# Fitting a minibinder to dihydrofolate reductase

The surface covered here is a cleft in dihydrofolate reductase, lined with hydrophobic side chains and bordered by loops and charged residues. A 65-residue minibinder lies across it.

Target sequence: MISLIVAYDKNFGIGKENTLAWKLSEDLKNFKKITENNYIVMGRKTFESIGRPLPNRKNIILTRDKDYKQDKCLIINSTQDILNFAESKPHYEIFIIGGAQIYKEFLKYADRLYITEVDAEMTDLDAFFPQWDKSKYKRIGHKQFKKDDKNEFDFTFSVFEKNKNL

Starting binder: QEIYDRIWTKEEMKEIIEELIKRAAGKDEEDAEYLKKFLDKVRKGELSSESYFYANELLIDFLEQ

The two are predicted to dock like this:
């Protein structure tokens, strides 16, 4: 099962270089709880920026560099190899966690979308989640969160499941 | 002092990493070296929004050791 997990604002903005776009502590808790004990997929640049695997998850680094090695992570070299890997692991959810290029590449293969919709219109973001067709999905769950001292904006967390073929 | 249930500012993250380096020094030199390199990235502003988000959780794991 291929899933994408993302937070974006009203303009599908996911972030910017050199700072955090927003501070949403409940979104961090949701991310941890949802991805814990599953596979996560990130690009090589994202991995190297943090330098260590995220704890309590099975970390996959997607890179075309066949010579790339990283202890404690699974290295996969293509989108098709990720798809084949996901089929070999029917009891696991494979979470695509970004960045923008990786989201764009995997959206058409997604079985589920875990989406935090941030009630904001940021003007300075430089990375975006691709436009997607909500009519191809059923919203199977959601929860609203209010702005407070730990969450800068209201947001809605939703789970969308891809409709079976017509 | 325990701020495990929120996202840190850059300044808070720097202070936390500095404390973790002190804890690791003389005890786990591989972790100390990693944290020093990571602190340098934070000081230089070399983290995207998503990397900052993931780093917050990673550093909580260090605090809980």
């Amino acid at each position: 099962m291929i899933s994408l997990i993302v937070a974006y604002d009203k303009n599908f903005g996911i972030g910017k270089e050199n700072t955090l776009a927003w501070k949403l502590s409940e979104d961090l808790k949701n991310f941890k709880k949802i991805t814990e004990n599953n596979y996560i997929v990130m690009g090589r640049k994202t991995f190297e920026s943090i330098g260590r695997p995220l704890p309590n998850r099975k970390n996959i680094i997607l890179t075309r560099d066949k010579d790339y090695k990283q202890d404690k992570c699974l290295i996969i070299n293509s989108t098709q190899d990720i798809l084949n890997f996901a089929e070999s692991k029917p009891h696991y959810e494979i979470f695509i966690i970004g960045g923008a290029q990786i989201y764009k590449e995997f959206l058409k293969y997604a079985d589920r979308l875990y989406i935090t919709e941030v009630d904001a219109e940021m003007t300075d973001l430089d990375a975006f989640f691709p436009q997607w067709d909500k009519s191809k999905y059923k919203r199977i769950g959601h929860k609203q969160f209010k702005k407070d001292d730990k969450n800068e904006f209201d947001f809605t967390f939703s789970v969308f499941e891809k409709n079976k073929n017509l | 002092q325990e701020i495990y249930d929120r996202i840190w500012t850059k300044e808070e993250m720097k202070e936390i990493i500095e404390e973790l380096i002190k804890r690791a020094a003389g005890k786990d030199e591989e972790d100390a070296e990693y944290l020093k390199k990571f602190l340098d990235k934070v000081r230089k502003g070399e983290l995207s929004s998503e990397s900052y988000f993931y780093a917050n959780e990673l550093l909580i794991d260090f605090l809980e050791q």

All structures and outcomes here are computed, and none is measured. Each variant is made from the best design so far and compared with it. Substituted residues belong to the binder, and the residues they contact belong to the target.

## The binder's loops and helix 3

Problem: Ile7 becomes Trp and Leu47 becomes Asn. Ile7 rests against target Leu20, Lys23, Leu24, Ser25 and Leu28, while Leu47 touches Ser49 and shares a backbone hydrogen bond with Asn18. What happens to the bound state?

Solution: It is predicted to be greatly destabilised, with no reliable placement for the binder. Tryptophan may be too bulky, or asparagine too polar, but the effects cannot be separated.

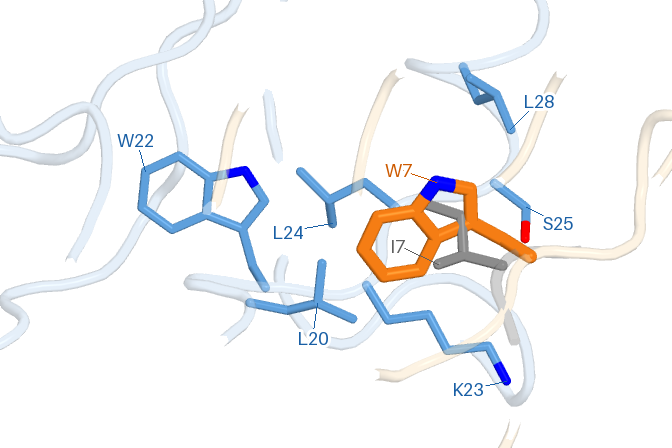
Ile7 to Trp near Leu20, Leu24 and Leu28, with the old side chain gray, the new one orange and target residues blue. Dashes in these pictures mark polar contacts in a single prediction; the discussion ignores those that don't recur across predictions.

Problem: Phe53 becomes Val and Glu57 becomes Pro. Phe53 contacts target Asp27, Leu28 and Phe31; Glu57 touches Lys32 and forms a salt bridge with Arg57. Is this variant better, worse or a tie?

Solution: Far worse, by prediction, and its position is uncertain. Valine offers less hydrophobic surface, and proline probably disrupts helix 3.

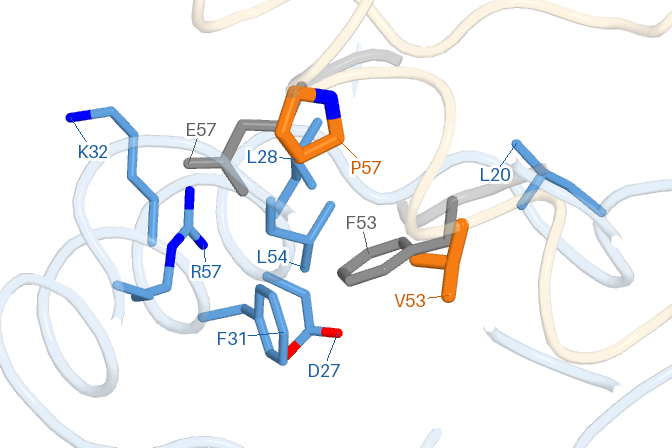
Phe53 to Val and Glu57 to Pro, with target Leu28, Phe31, Lys32 and Arg57.

Problem: Binder Ser49 touches target Gly15 and Leu20 and hydrogen-bonds to the backbone of Lys16, Thr19 and Ala21. Would Ser49 to Gln make a stronger or weaker candidate?

Solution: Weaker, the model suggests. Glutamine bonds to the backbone of Leu20 and Ala21 but loses Lys16 and Thr19. A short side chain seems to fit this loop better.

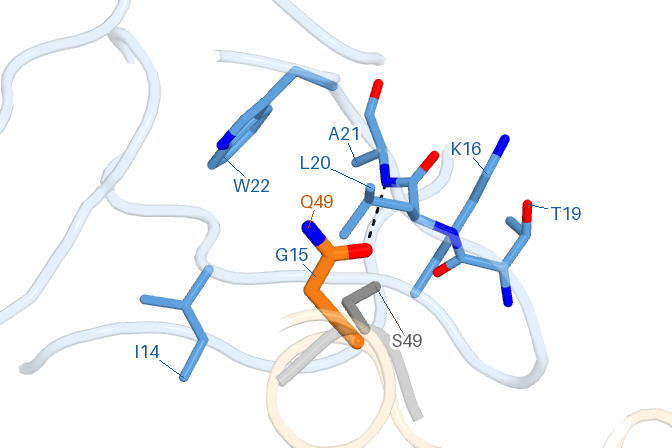
Ser49 to Gln beside the target stretch from Ile14 to Trp22.

Problem: Glu57 to Phe replaces the residue that touches target Lys32 and pairs with Arg57. Is binding tighter or looser?

Solution: Neither, as predicted. The ring lies against Leu28, Lys32, Leu54, Pro55 and Arg57, and binder Glu64 gains a salt bridge to Lys32. These gains may offset the lost charge pair.

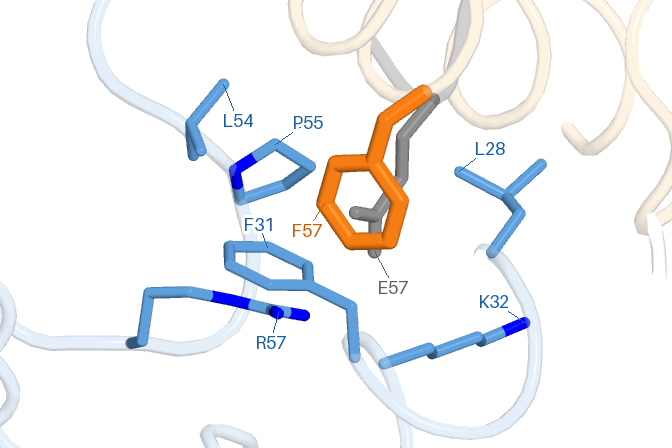
Glu57 to Phe among target Leu28, Lys32, Leu54, Pro55 and Arg57.

## Helix 1 and the target's Asn18 loop

Problem: Lys10 only grazes target Asn18. Could Lys10 to Ile weaken the interaction?

Solution: Unlikely; it is predicted to strengthen it. Isoleucine settles against Thr19, and binder Thr9 now reaches Lys23. A compact nonpolar side chain probably suits the threonine's methyl group better than a flexible, charged one. Ile10 is carried forward.

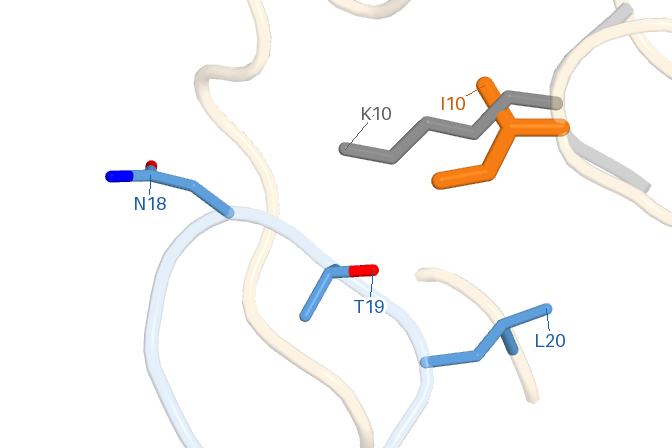
Lys10 to Ile beside target Asn18, Thr19 and Leu20.

Problem: Ile10 to Tyr changes that same contact with target Thr19. How does the bound state respond?

Solution: It is greatly destabilised in the prediction. Tyrosine keeps Thr19 and adds a hydrogen bond to the Asn18 backbone, but binder Thr9 loses Lys23 and Leu47 loses its packing against target Ser49. The ring may displace its neighbours, though the contacts hardly explain so large a drop.

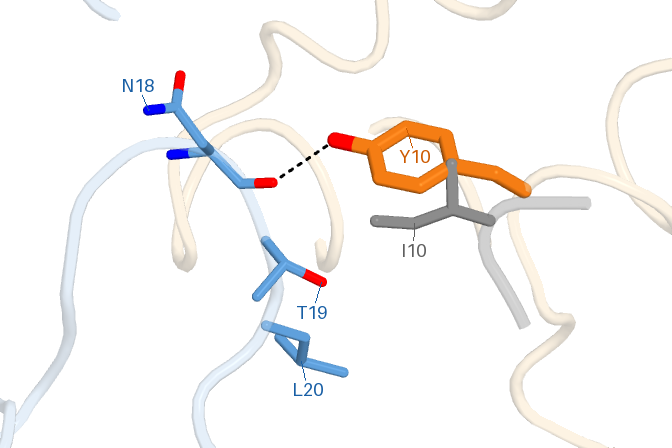
Ile10 to Tyr beside target Asn18, Thr19 and Leu20.

## Around the rim of the cleft

Problem: Leu58 leans on target Arg52. Is the Leu58 to Tyr variant better, worse or a tie?

Solution: The prediction is far worse, with no trustworthy arrangement of the complex. There may be too little room for the ring, but no dependable contacts confirm this.

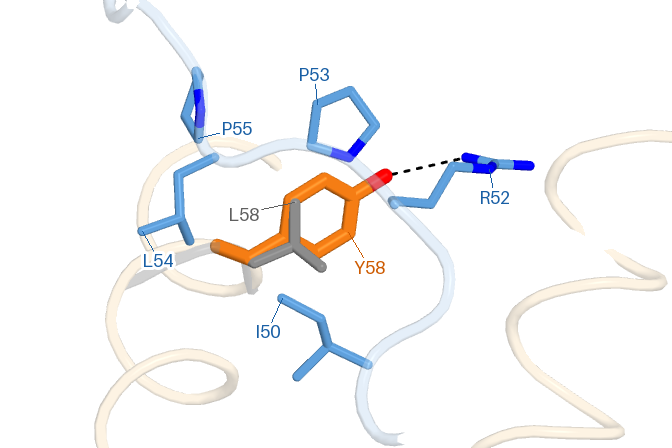
Leu58 to Tyr near target Ile50, Arg52, Leu54 and Pro55.

Problem: Glu46 becomes Asp and Leu47 becomes His. Glu46 brushes target Asn18, while Leu47 bonds to its backbone and touches Ser49. Is this a stronger or weaker candidate?

Solution: Much weaker, it seems from the model, which cannot place the binder confidently. Both variants replacing Leu47 fare badly, hinting that it supports this binder loop, but each includes another substitution.

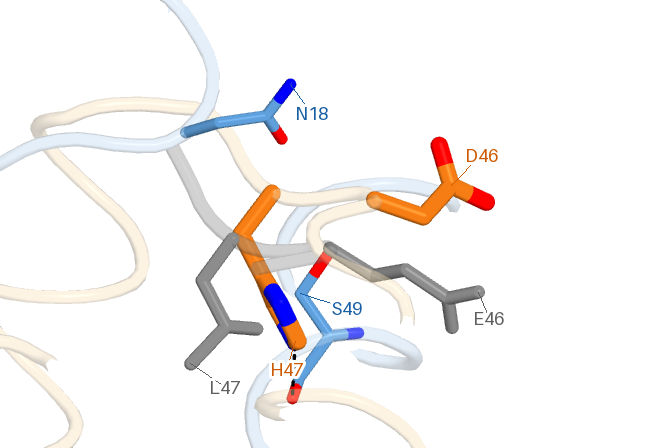
Glu46 to Asp and Leu47 to His, with target Asn18 and Ser49.

Problem: Glu2 and Asp31 both become Asn. Glu2 sits near the similarly charged target Asp149, and Asp31 forms a salt bridge with Arg52. Tighter or looser?

Solution: Neither, really, in the prediction. Asn2 makes no lasting contact, and Asn31 hydrogen-bonds to Arg52. A neutral partner may suffice there, or relieved repulsion may balance the lost salt bridge.

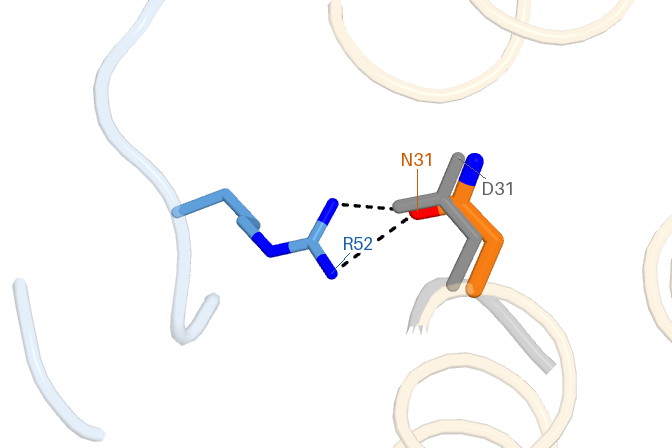
Asp31 to Asn facing target Arg52.

Problem: Arg6 lies along target Lys150. Could Arg6 to His weaken the interaction?

Solution: Yes, it is predicted to. Histidine only skims Ser25, Leu28 and Lys150. Arginine's long side chain probably supplies packing that the shorter ring cannot, despite the like charges.

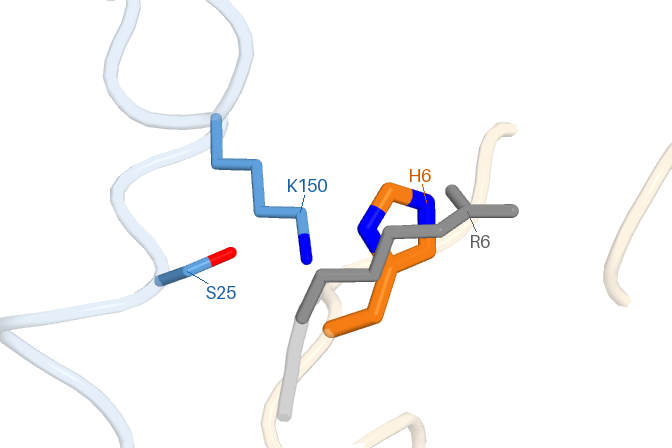
Arg6 to His near target Ser25 and Lys150.

Problem: Phe38 becomes Val and Glu50 becomes Pro. Phe38 covers target Ile50, while Glu50 lightly touches Ile14, Gly99 and Tyr103. What is the impact on the bound state?

Solution: The model predicts severe destabilisation and leaves the binder's position unresolved. Valine may fall short of Ile50, and proline may alter the start of helix 3; either could be responsible.

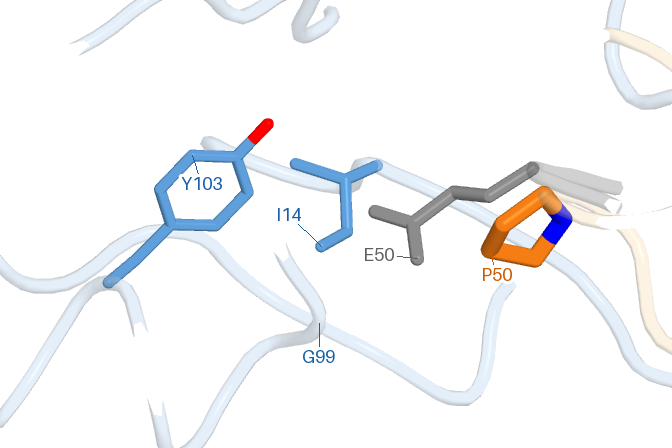
Glu50 to Pro near target Ile14, Gly99 and Tyr103.

Problem: Glu2 becomes Met and Glu30 becomes Asp. Glu2 is close to target Asp149, and Glu30 scarcely reaches Arg52. Better, worse or a tie?

Solution: A predicted tie. Met2 finds no steady partner, while Asp30 makes a backbone hydrogen bond to Arg52. Both positions seem peripheral, and the best design so far still differs from the start only by Ile10.

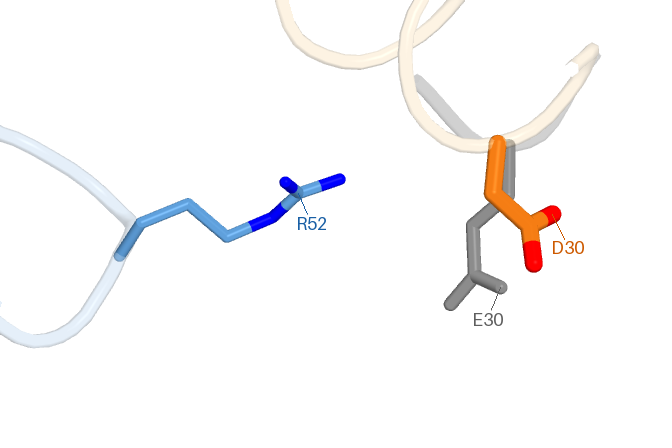
Glu30 to Asp beside target Arg52.

## Helix 3 along the cleft

Problem: Ser51 becomes Val and Asp61 becomes Tyr. Ser51 hydrogen-bonds to target Ser49, and Asp61 touches Pro55. Would this candidate be stronger or weaker?

Solution: Stronger, the prediction suggests. Valine trades the hydrogen bond for packing against Ser49 and Ile50, and tyrosine rests on Pro55. Both plausibly match these partly nonpolar surfaces, so neither gets sole credit. Both are carried forward.

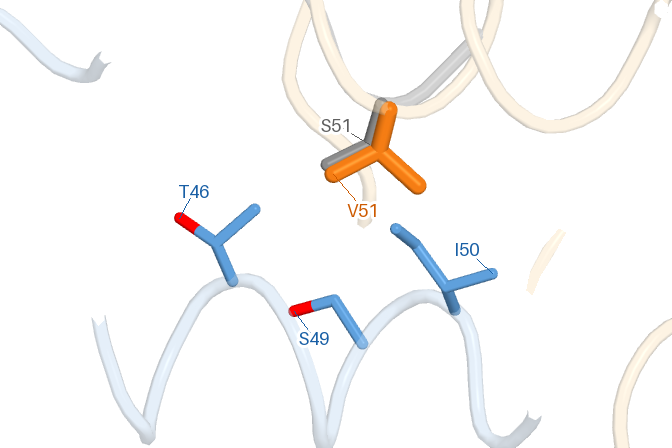
Ser51 to Val beside target Thr46, Ser49 and Ile50.

Problem: Glu50 now has only faint contact with target Thr46 and Gly99. Is binding tighter or looser after Glu50 to Gln?

Solution: Tighter, as modelled. Glutamine hydrogen-bonds to Tyr103 and the Ile97 backbone, and binder Asp5 regains a salt bridge with Lys150. Unlike a carboxylate, an amide can donate hydrogen bonds and costs less to bury, which probably helps inside the cleft. Gln50 is kept.

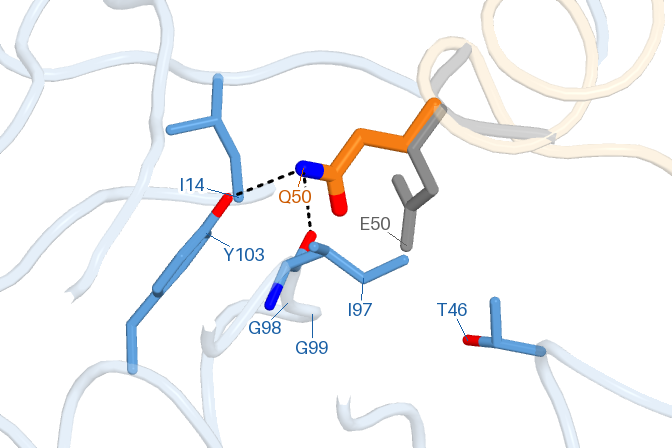
Glu50 to Gln among target Thr46, Ile97, Gly99 and Tyr103.

Problem: Tyr54 contacts target Phe31, Thr46, Ile50, Leu54 and Ile97, and hydrogen-bonds to the Ile97 backbone. Could Tyr54 to Val weaken the interaction?

Solution: Yes, weakening is expected. Valine keeps Phe31, Ile50 and Leu54 but loses Thr46 and Ile97, and binder Gln50 loses its bond to Tyr103. The pocket apparently rewards tyrosine's reach and polar tip.

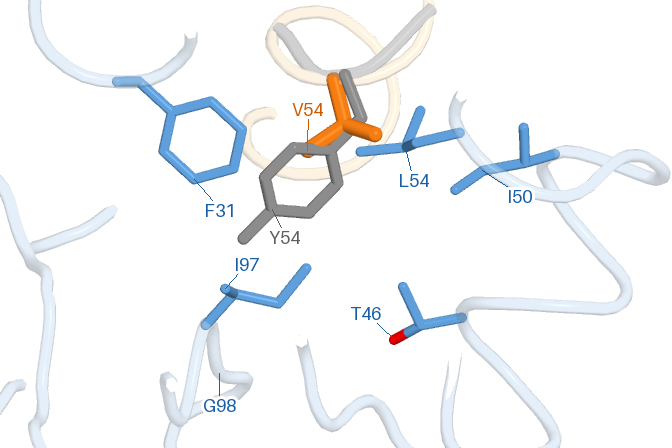
Tyr54 to Val among target Phe31, Thr46, Ile50, Leu54 and Ile97.

Problem: Tyr52 becomes Met and Phe53 becomes Tyr. Tyr52 covers target Thr19 and Leu20, while Phe53 meets Asp27, Leu28 and Phe31. How does the bound state change?

Solution: It is destabilised in the model. Met52 retains only Leu20. Tyr53 keeps Leu28 and bonds to the Leu24 backbone but loses Asp27 and Phe31. Reduced packing at either position could account for this.

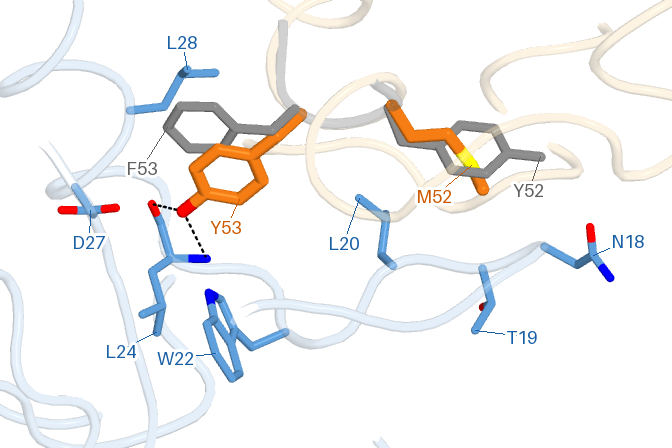
Tyr52 to Met and Phe53 to Tyr, with target Thr19, Leu20, Leu24, Asp27 and Leu28.

## The start of helix 3 and the target's Glu17 loop

Problem: Ser48 becomes Asp and Tyr52 becomes Met. Ser48 lightly touches target Lys16 through Thr19, and Tyr52 lies on Thr19 and Leu20. Better, worse or a tie?

Solution: Worse, by prediction. Asp48 presses against the similarly charged Glu17, and Met52 again loses Thr19. Repulsion or lost packing could be the cause.

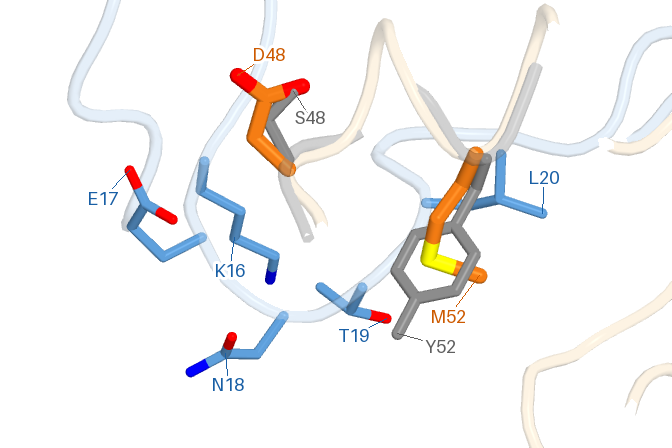
Ser48 to Asp and Tyr52 to Met beside target Lys16 through Leu20.

Problem: Ser48 to Asp now comes alone, replacing the same light contacts. Is the candidate stronger or weaker?

Solution: Neither; it seems equivalent in the model and is not kept. Asp48 still meets Glu17, so that repulsion appears tolerable. This points to Met52 as the likelier cause of the previous decline.

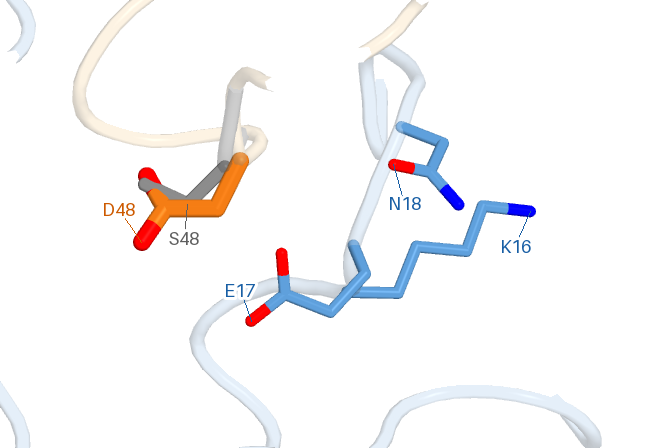
Ser48 to Asp near target Lys16, Glu17 and Asn18.

Problem: Ser49 to Gln returns, now alongside Ile10, Gln50, Val51 and Tyr61. The serine still touches target Gly15 and Leu20 and bonds to the backbone of Lys16, Thr19 and Ala21. Tighter or looser?

Solution: Looser, the prediction says. Glutamine bonds to the backbone of Ile14 and Ala21 but again gives up Lys16 and Thr19, and binder Tyr52 slips off Thr19. The preference for serine seems to hold in both settings.

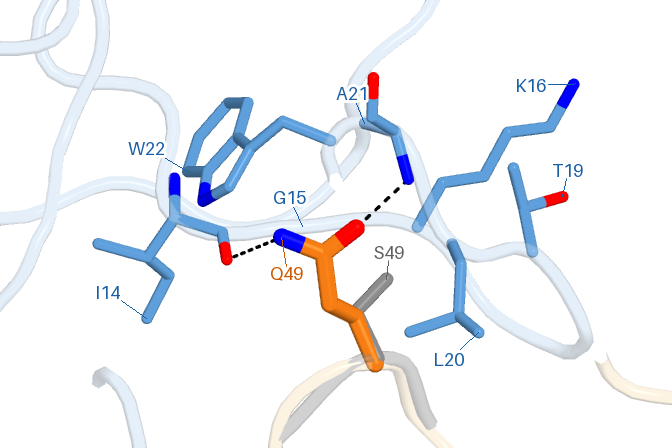
Ser49 to Gln beside target Ile14, Gly15, Lys16, Thr19, Leu20 and Ala21.

## The whole interface

The best design overall carries Lys10 to Ile, Glu50 to Gln, Ser51 to Val and Asp61 to Tyr. It is predicted to bind far better than the start, with a confidently modelled interface.

Final binder: QEIYDRIWTIEEMKEIIEELIKRAAGKDEEDAEYLKKFLDKVRKGELSSQVYFYANELLIYFLEQ

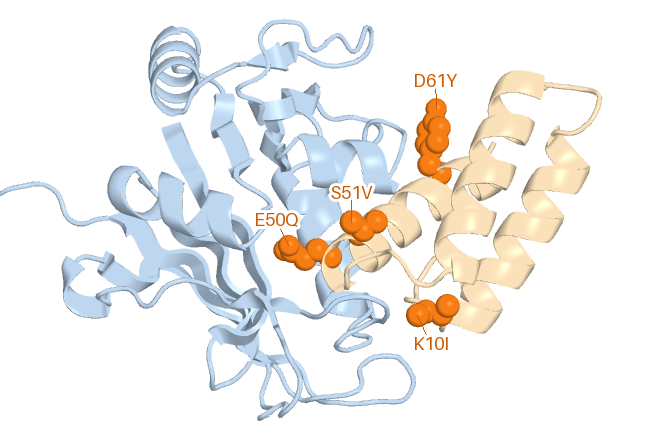
The final complex, with the target pale blue, the binder pale orange and side chains that differ from the start as orange spheres.

The predictions favor an interface carried by the binder's helix 3: a small serine at 49 to bond with the target's loop backbone, a neutral amide at 50 for Ile97 and Tyr103, and aromatic rings at 52, 53 and 54 for Leu20, Phe31 and the pocket beside Ile97. Val51 and Tyr61 help as a pair, while position 57 accepts Glu or Phe.

Around this core, they favor compact Ile10 against target Thr19, long Arg6 along Lys150, and Leu58 on Arg52. Binder Ile7, Phe38 and Leu47 are prudent to keep, though, like Phe53, none is tested alone. The predictions argue against tyrosine at 10 or 58, glutamine at 49, valine at 54, and probably methionine at 52 or proline in helix 3.